Designing a nanobody against archaeal TATA-box-binding protein

The target, an archaeal TATA-box-binding protein: MPRPKPHTKIENVVASVILNQRLDLDEIAATMPNVEFDPEQFPGLVYRLKKPKTATLIFNSGKMVCTGAKSEKEAKRAVHKIVKNIKEAGIEITGKPIIVVQNIVASASLGAELNLELAAMKLENTLYEPEQFPGLIYRMRDPKVVILLFGSGKLVITGAKFEPQIDEAAEKVMERLLELGVMRIPEGEDWETVEEPSKKRQPVKREQEEEEDEEDEDEE

The starting nanobody: QVQLQESGGGLVQAGGSLRLSCAASGTIFSPLIMGWYRQAPGKEREFVATIVLSDIIEYADSVKGRFTISRDNAKNTVYLQMNSLKPEDTAVYYCAVGHSARRPVEYWGQGTQVTVSS

The two are predicted to dock like this:
């Protein structure tokens, strides 16, 4: 029976923006809704959108950081909408925004429990200190991501720059864990290992910056 | 739960230098936003410096040119190099971090005393 592919879900995309233009944050705060700016507390303006549901930091240098998007496309859409809204408020923006995805955080499930103690002994580039954190931290080199592995078979993958890296990382770590014999395959199943035509090598949570569950709820 | 521990404070003569450090624990991933704030006796806590991602850096006007913020993501640590210190820089310095643009300051350190004598 062929093994199931890991199920992945993108949870957060962080994108940086360069407008190459200074912005008057006091003017933006005075003319636009859905912004927060208190420079005595933080020098960036917080721009909240409901659709797509995001929060974006805007600095007077014209740099921005968009967070909360669920895809690269959604992050870009949010930034373009913010720029459009600023222009419509009468604030001149002459440069084209340069948008770079800086980090993608995803969750995944392998569909089988993991022996984390055994995995920590056999898998390279790991840190496992269960009294401090219940997950195994694995630093994968290609794609360059950090994966949190939990005994339930849940993963958190972070550090990706492109969406396809999420599926690649999840599949590679699953293949490696099967090779090492640390997955508890469900009874009666026989999952294929290393000889898969699509595979060879090296070959996805955690939690992350995501304590934002409550913050996301407030914006809907 | 994120915990922040500042170090490097102390007593220094005017014109001197100090380097503050703040290590974040209880988080596996580096915070999006790391920064420094200070509170002088009888005054409100005020912004000093922030670093967002690795390359968006902002300073309060009162410290610009004298202070430098940096971070080491492998150690989840933010630094504040303070040069040309003045008596007006005397304060308790606090580390702060945030994980998202929605709440740029989520967690605070316990603070470290910096005293600049004339």
């Amino acid at each position: 029976m062929p093994r199931p592919k890991p199920h992945t879900k993108i949870e957060n995309v962080v994108a940086s923006v360069i407008l190459n233009q200074r912005l008057d944050l006091d003017e933006i705060a005075a003319t636009m809704p859905n912004v927060e700016f208190d420079p005595e507390q933080f020098p960036g303006l917080v721009y909240r959108l409901k659709k797509p549901k995001t929060a974006t930091l805007i600095f007077n240098s014209g740099k921005m950081v968009c967070t909360g998007a669920k895809s690269e496309k959604e992050a870009k859409r949010a930034v373009h909408k913010i720029v459009k809204n600023i222009k419509e408020a009468g604030i001149e923006i002459t440069g084209k925004p340069i948008i770079v995805v800086q980090n993608i955080v995803a969750s995944a499930s392998l569909g089988a429990e993991l022996n984390l103690e055994l995995a920590a002994m056999k898998l390279e580039n790991t840190l496992y200190e269960p009294e401090q954190f219940p997950g195994l931290i694995y630093r994968m080199r290609d794609p360059k991501v950090v994966i949190l592995l939990f005994g339930s078979g849940k993963l958190v993958i972070t550090g990706a720059k492109f969406e396809p890296q999420i599926d690649e990382a999840a599949e590679k770590v699953m293949e490696r864990l099967l090779e090492l014999g640390v997955m508890r395959i469900p009874e009666g199943e026989d999952w294929e290992t290393v000889e898969e035509p699509s595979k060879k090598r090296q070959p996805v949570k955690r939690e992350q910056e995501e304590e934002e569950d409550e913050e996301d709820e407030d914006e809907e | 739960q994120v915990q922040l521990q500042e170090s490097g404070g102390g007593l220094v003569q005017a014109g001197g230098s100090l380097r503050l450090s703040c290590a974040a624990s209880g988080t596996i991933f580096s915070p999006l936003i790391m920064g420094w704030y200070r509170q002088a006796p009888g005054k409100e806590r005020e912004f000093v410096a922030t670093i967002v991602l690795s390359d968006i850096i902002e300073y309060a006007d009162s410290v610009k040119g004298r202070f430098t913020i940096s971070r080491d993501n492998a150690k989840n640590t933010v630094y504040l190099q303070m040069n040309s210190l003045k008596p007006e820089d005397t304060a308790v310095y606090y580390c702060a971090v945030g994980h998202s643009a929605r709440r740029p300051v989520e967690y605070w350190g316990q603070g470290t005393q910096v005293t600049v004598s004339s």

The site is a largely hydrophobic sheet edged by loops. The binder's CDR1 reaches target Leu148 and Thr158, CDR2 covers target Phe59, Lys63 and Val65, and CDR3 lies against target Arg48, Leu57 and Thr67. Numbering is sequential along each chain, not by an antibody scheme. All structures and outcomes here are predicted, not measured. Each mutant is made from the incumbent, the best design so far.

Q: What does F29T/R103N/P104Y do to the starting design?

A: Predicted affinity is lower. Binder Phe29 in CDR1 originally rests against target Leu148, Val156 and Thr158. In CDR3, Pro104 meets target Phe42, Val46 and Leu57, while binder Arg103 has no consistent partner. The mutant cannot be placed reliably. Disturbed hydrophobic packing is a plausible cause, but no single mutation can be blamed.

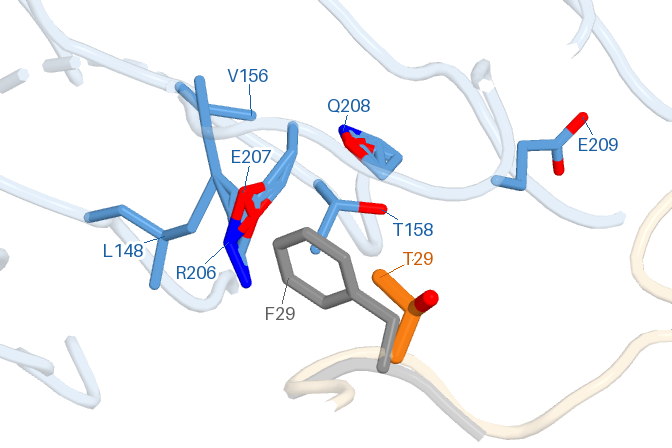
F29T overlaid on the earlier pose near target Leu148, Val156 and Thr158, with the old side chain gray, the new one orange and target residues blue. These views use one predicted model apiece and draw its polar contacts as dashes; a bond that most other predictions lack is treated as absent in the text.

Q: How does R102P in CDR3 fare?

A: It weakens predicted binding. Binder Arg102 lies against target Arg48 and makes a backbone hydrogen bond to it, despite their like charges. Proline removes the repulsion, but its short, rigid ring may cost packing or distort the backbone. The mutant's position is uncertain.

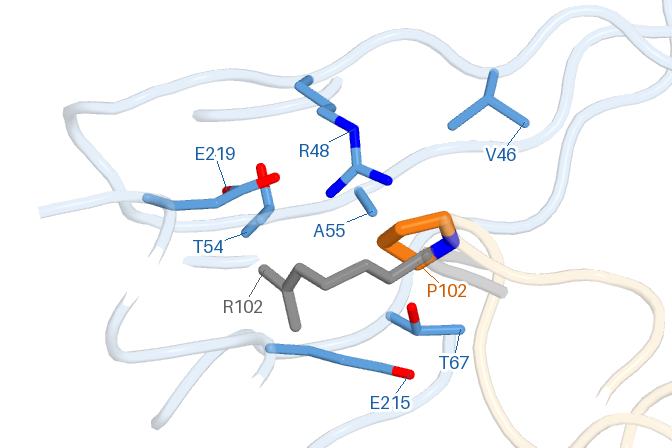
R102P overlaid on the earlier pose, with target Val46, Arg48 and Thr54.

Q: What about S100D, in the same loop?

A: Predicted affinity is about the same, so the incumbent stays. Binder Ser100 only grazes target Thr67, whereas aspartate hydrogen-bonds to it. The cost of stripping water from a carboxylate may cancel that gain.

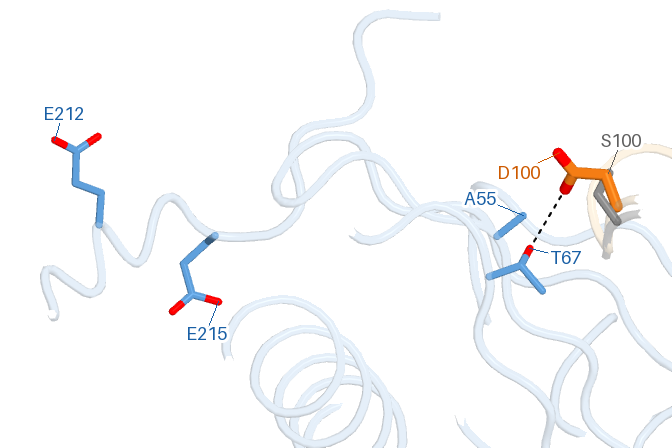
S100D with target Ala55 and Thr67.

Q: What happens with L32H/E58R/A101R, spread over all three CDRs?

A: Predicted binding is far weaker. In the incumbent, Leu32 touches target Val65, and binder Glu58 meets target Pro43 and Phe59. Binder Ala101 nestles among target Ala55, Thr56, Leu57 and Thr67, with a backbone hydrogen bond to the last. Arginine may be too large there, but with three mutations and no dependable modelled complex, that is a guess.

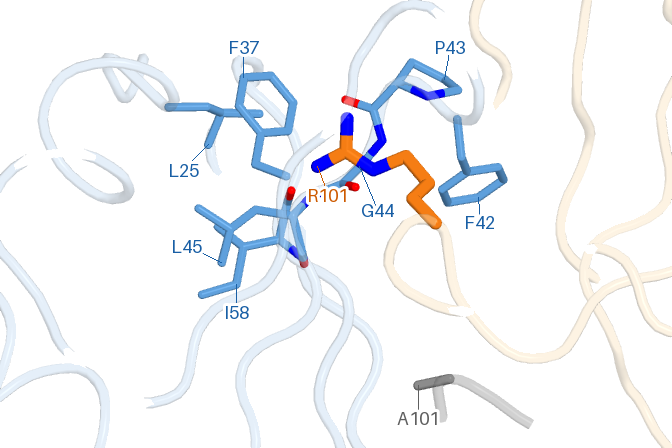
A101R overlaid on the earlier pose, with target Phe37, Phe42 and Pro43.

Q: How does T27N in CDR1 compare?

A: Predicted affinity is higher, and this mutant becomes the incumbent. Neither threonine nor the more polar asparagine holds a steady target contact. Meanwhile, binder Ile28 loses target Phe133 and Leu148, and binder Phe29 loses target Val156. The contacts do not explain the gain.

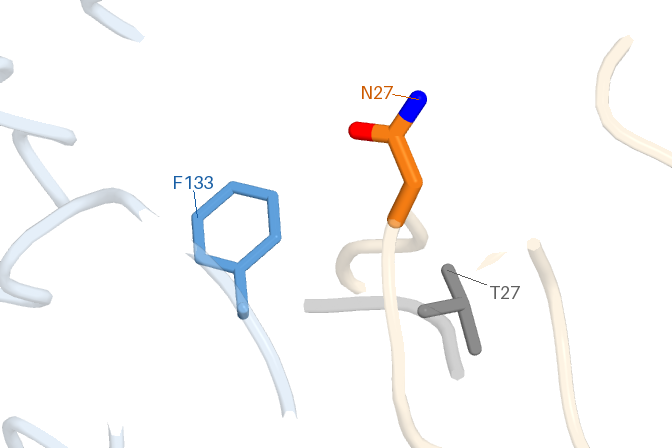
T27N with target Phe133.

Q: What does P104H in CDR3 do?

A: The result is much lower predicted affinity. Binder Pro104 sits against target Phe42 and Val46, and with histidine no clear binding mode emerges. A compact nonpolar ring probably suits this patch better than a larger aromatic one, which also fits the earlier mutant containing P104Y.

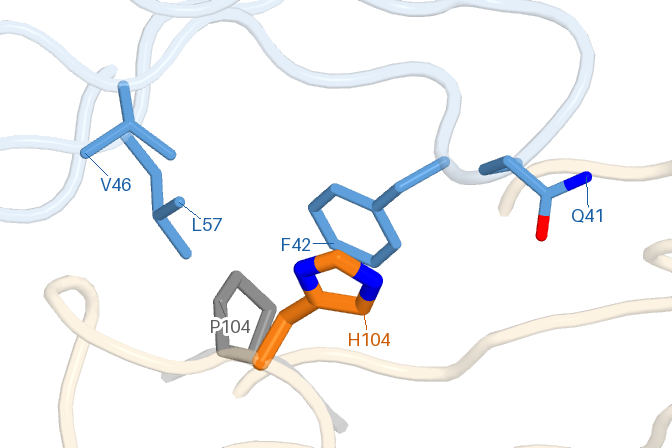
P104H with target Phe42, Val46 and Leu57.

Q: And L53Y in CDR2?

A: Predicted binding is much weaker. Binder Leu53 fits against target Val65 and Gln102, while the tyrosine mutant has no trustworthy placement. A broad, rigid ring may not fit where a branched aliphatic side chain does.

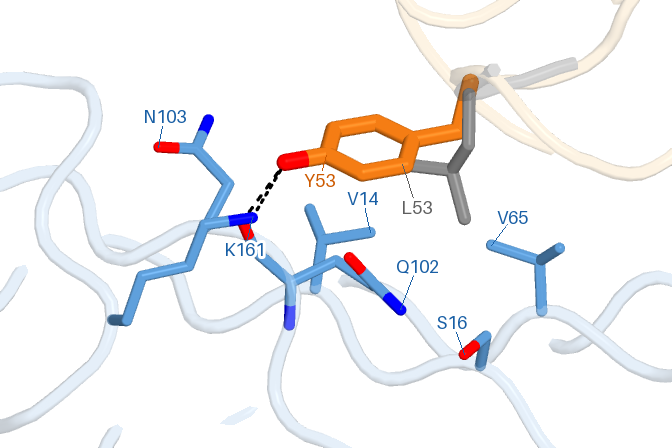
L53Y with target Val14, Val65 and Gln102.

Q: What comes of S30R/E58S/S100R?

A: Predicted affinity is far higher, and all three mutations join the incumbent. In CDR3, position 100 trades a glancing contact with target Thr67 for a salt bridge to target Glu211. In CDR2, Ser58 keeps target Pro43 but loses target Phe59. In CDR1, previously unengaged position 30 now brings a like charge near target Arg139.

The binder also shifts: its Thr50 leaves target Pro43, and its Ala101 loses target Thr56 and the hydrogen bond to target Thr67. Each mutation makes the binder more positive, which plausibly suits the target's acidic tail, though none is tested alone.

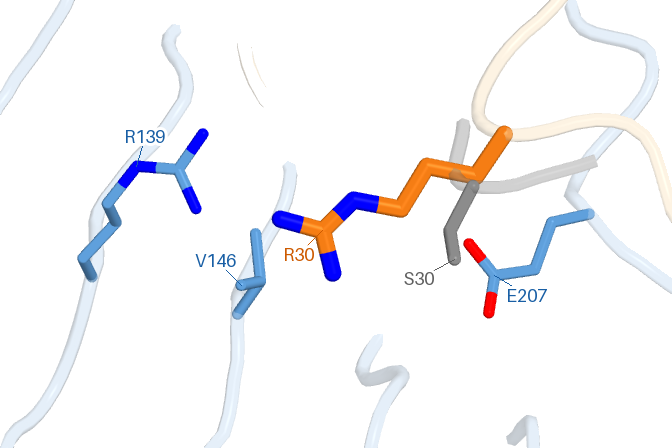
S30R with target Arg139, Val146 and Glu207.

Q: What is the effect of G26I in CDR1?

A: It strengthens predicted binding and is carried forward. Binder Gly26 skims target Gln132 and Phe133, while isoleucine brushes target Leu127, Glu129 and Ile137. As the pose shifts, binder Leu32 gains target Val65, binder Ala101 regains target Thr56, and binder Phe29 loses target Ile137. Since isoleucine's own contacts are light, the benefit may come from reshaping a flexible loop.

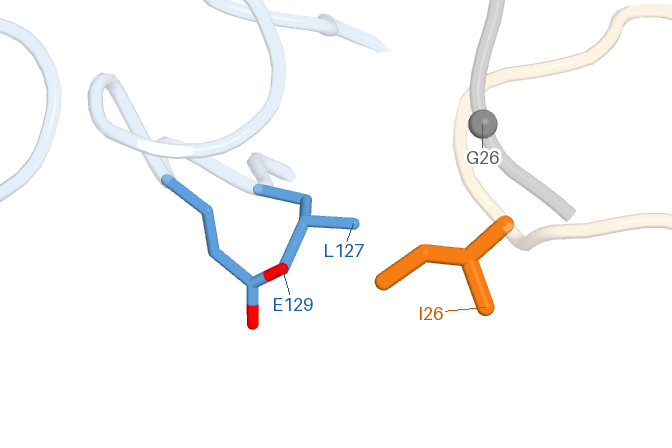
G26I with target Leu127 and Glu129, the old binder overlaid on the new pose.

Q: How does L32S in CDR1 turn out?

A: Predicted affinity is lower. Binder Leu32 leans on target Val65, whereas serine scarcely reaches target Val14. The binder shifts and its Ala101 recovers the backbone hydrogen bond to target Thr67, apparently too little to repay the lost hydrophobic contact.

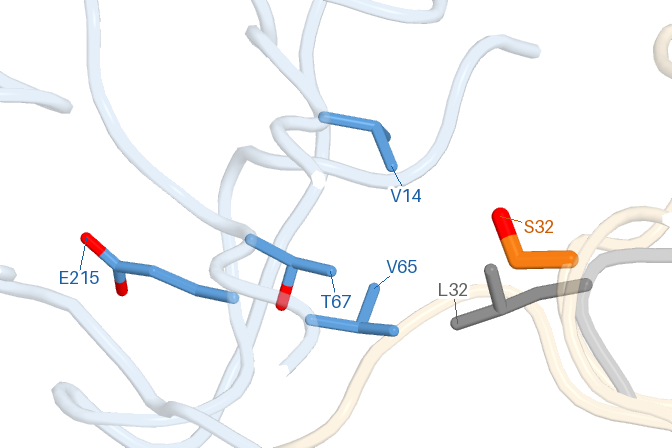
L32S with target Val14, Val65 and Thr67.

Q: What about I28T, also in CDR1?

A: This mutant has far weaker predicted binding. Binder Ile28 has no regular partner in the incumbent, yet threonine contacts target Ile137 and Leu148. The accompanying shift separates binder Leu32 from target Val65 and binder Ala101 from target Thr56. Isoleucine may therefore matter indirectly, by supporting the loop's shape.

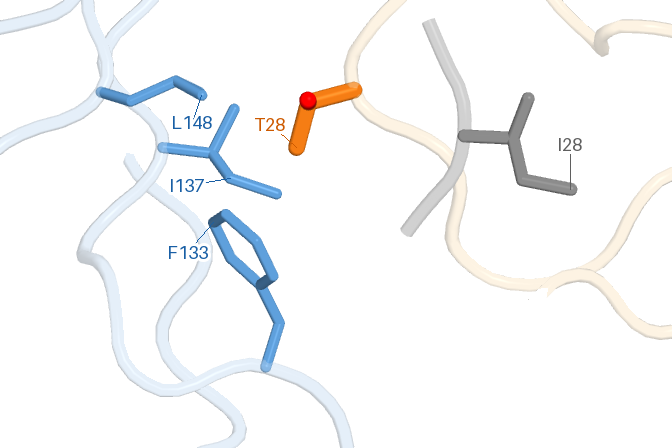
I28T with target Phe133, Ile137 and Leu148.

Q: What does L53M/S58M/A101T do?

A: It lowers predicted affinity, and the binder docks differently. Its residue 53 leaves target Val65 and Gln102 for Glu11, Ser107 and Val156, and its residue 58 moves from target Pro43 to Pro134. Binder residue 101 abandons the patch around target Leu57 for Leu148, Val156 and Thr158, hydrogen-bonding to target Thr158 and Glu217. The new side chains may fit the original site poorly, but their effects cannot be separated.

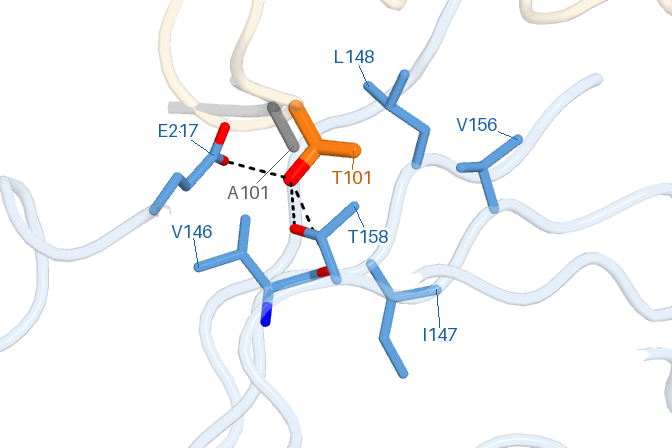
A101T with target Leu148, Val156, Thr158 and Glu217, the old binder overlaid on the new pose.

Q: How does R100I in CDR3 fare?

A: Predicted binding is far weaker. In the current incumbent, Arg100 only brushes target Glu217, yet the isoleucine mutant cannot be docked with confidence. Direct contact explains little here, but longer-range attraction to the acidic tail might. Charge is unlikely to be the whole story, since S100D makes little difference in the starting design, and branched isoleucine may also strain the loop.

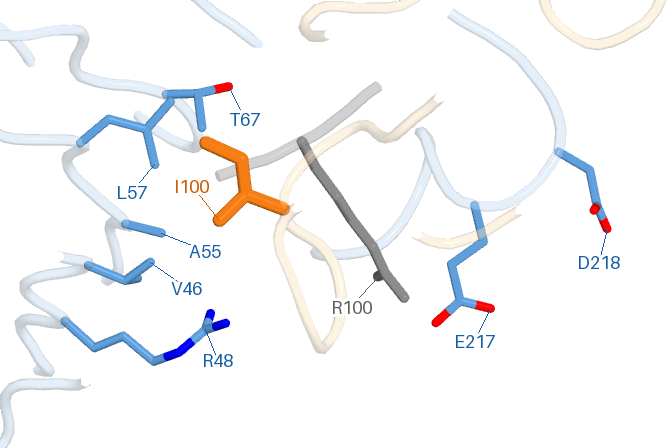
R100I with target Arg48, Thr67, Glu217 and Asp218.

Q: What happens with N27L/P31A/R102W?

A: Predicted affinity is much lower. In CDR1, Asn27 by now rests on target Phe133, and binder Pro31 has no lasting contact. In CDR3, Arg102 still holds target Arg48. The mutant's placement is unresolved. Losing that arginine may contribute, as with R102P, but so may either CDR1 mutation.

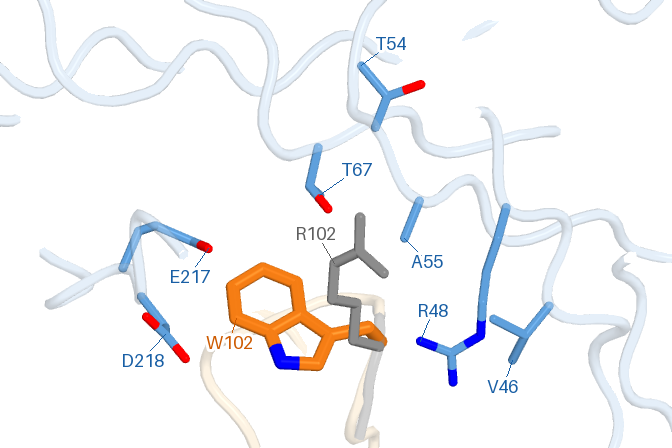
R102W overlaid on the earlier pose, with target Val46, Arg48 and Thr54.

Q: What does F29N in CDR1 do?

A: It gives weaker predicted binding. Binder Phe29 covers target Val146, Leu148 and Thr158, while asparagine only grazes target Leu148, Thr158, Glu209 and Glu210. Binder Ala101 also loses target Thr56. A small polar side chain seems a poor match for this hydrophobic patch, consistent with the mutant containing F29T.

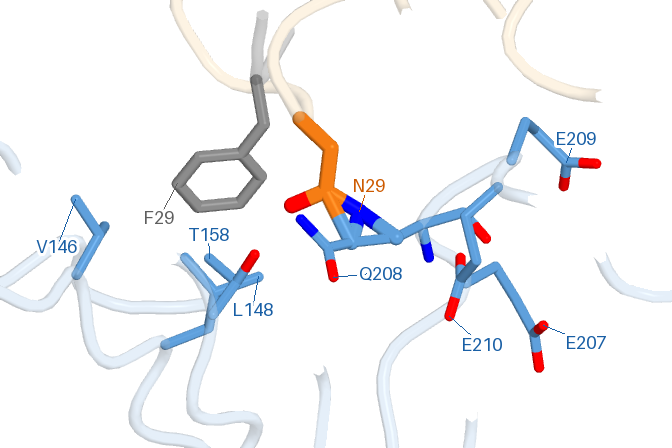
F29N with target Val146, Leu148 and Thr158.

The best design overall is G26I/T27N/S30R/E58S/S100R, with a confidently modelled interface and far higher predicted affinity than the start.

Its sequence: QVQLQESGGGLVQAGGSLRLSCAASINIFRPLIMGWYRQAPGKEREFVATIVLSDIISYADSVKGRFTISRDNAKNTVYLQMNSLKPEDTAVYYCAVGHRARRPVEYWGQGTQVTVSS

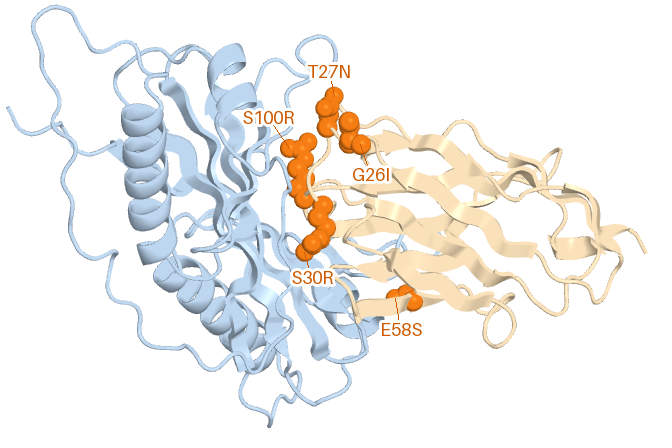
The final complex, with the target pale blue, the binder pale orange and side chains that differ from the start as orange spheres.

The predictions favor a binder that covers the sheet with well-fitted nonpolar side chains: aromatic Phe29 over target Leu148, binder Leu32 and Leu53 on target Val65, small binder Ala101 by target Leu57, and compact binder Pro104 on target Phe42. Binder Arg102 is worth keeping against target Arg48. Untested contacts complete the interface, including binder Ile33 on target Phe42, a hydrogen bond from binder Tyr37 to the backbone of target Gln41, and a salt bridge from binder Asp55 to target Lys63.

They also favor the more positive binder combination of Arg30, Ser58 and Arg100, with Arg30 forming the salt bridge to target Glu211 in the final model. In CDR1 they prefer Ile26, Asn27 and Ile28, despite modest direct contact. They disfavor small polar replacements at binder positions 28, 29 and 32, aromatic rings at 53 and 104, isoleucine at 100 and proline at 102.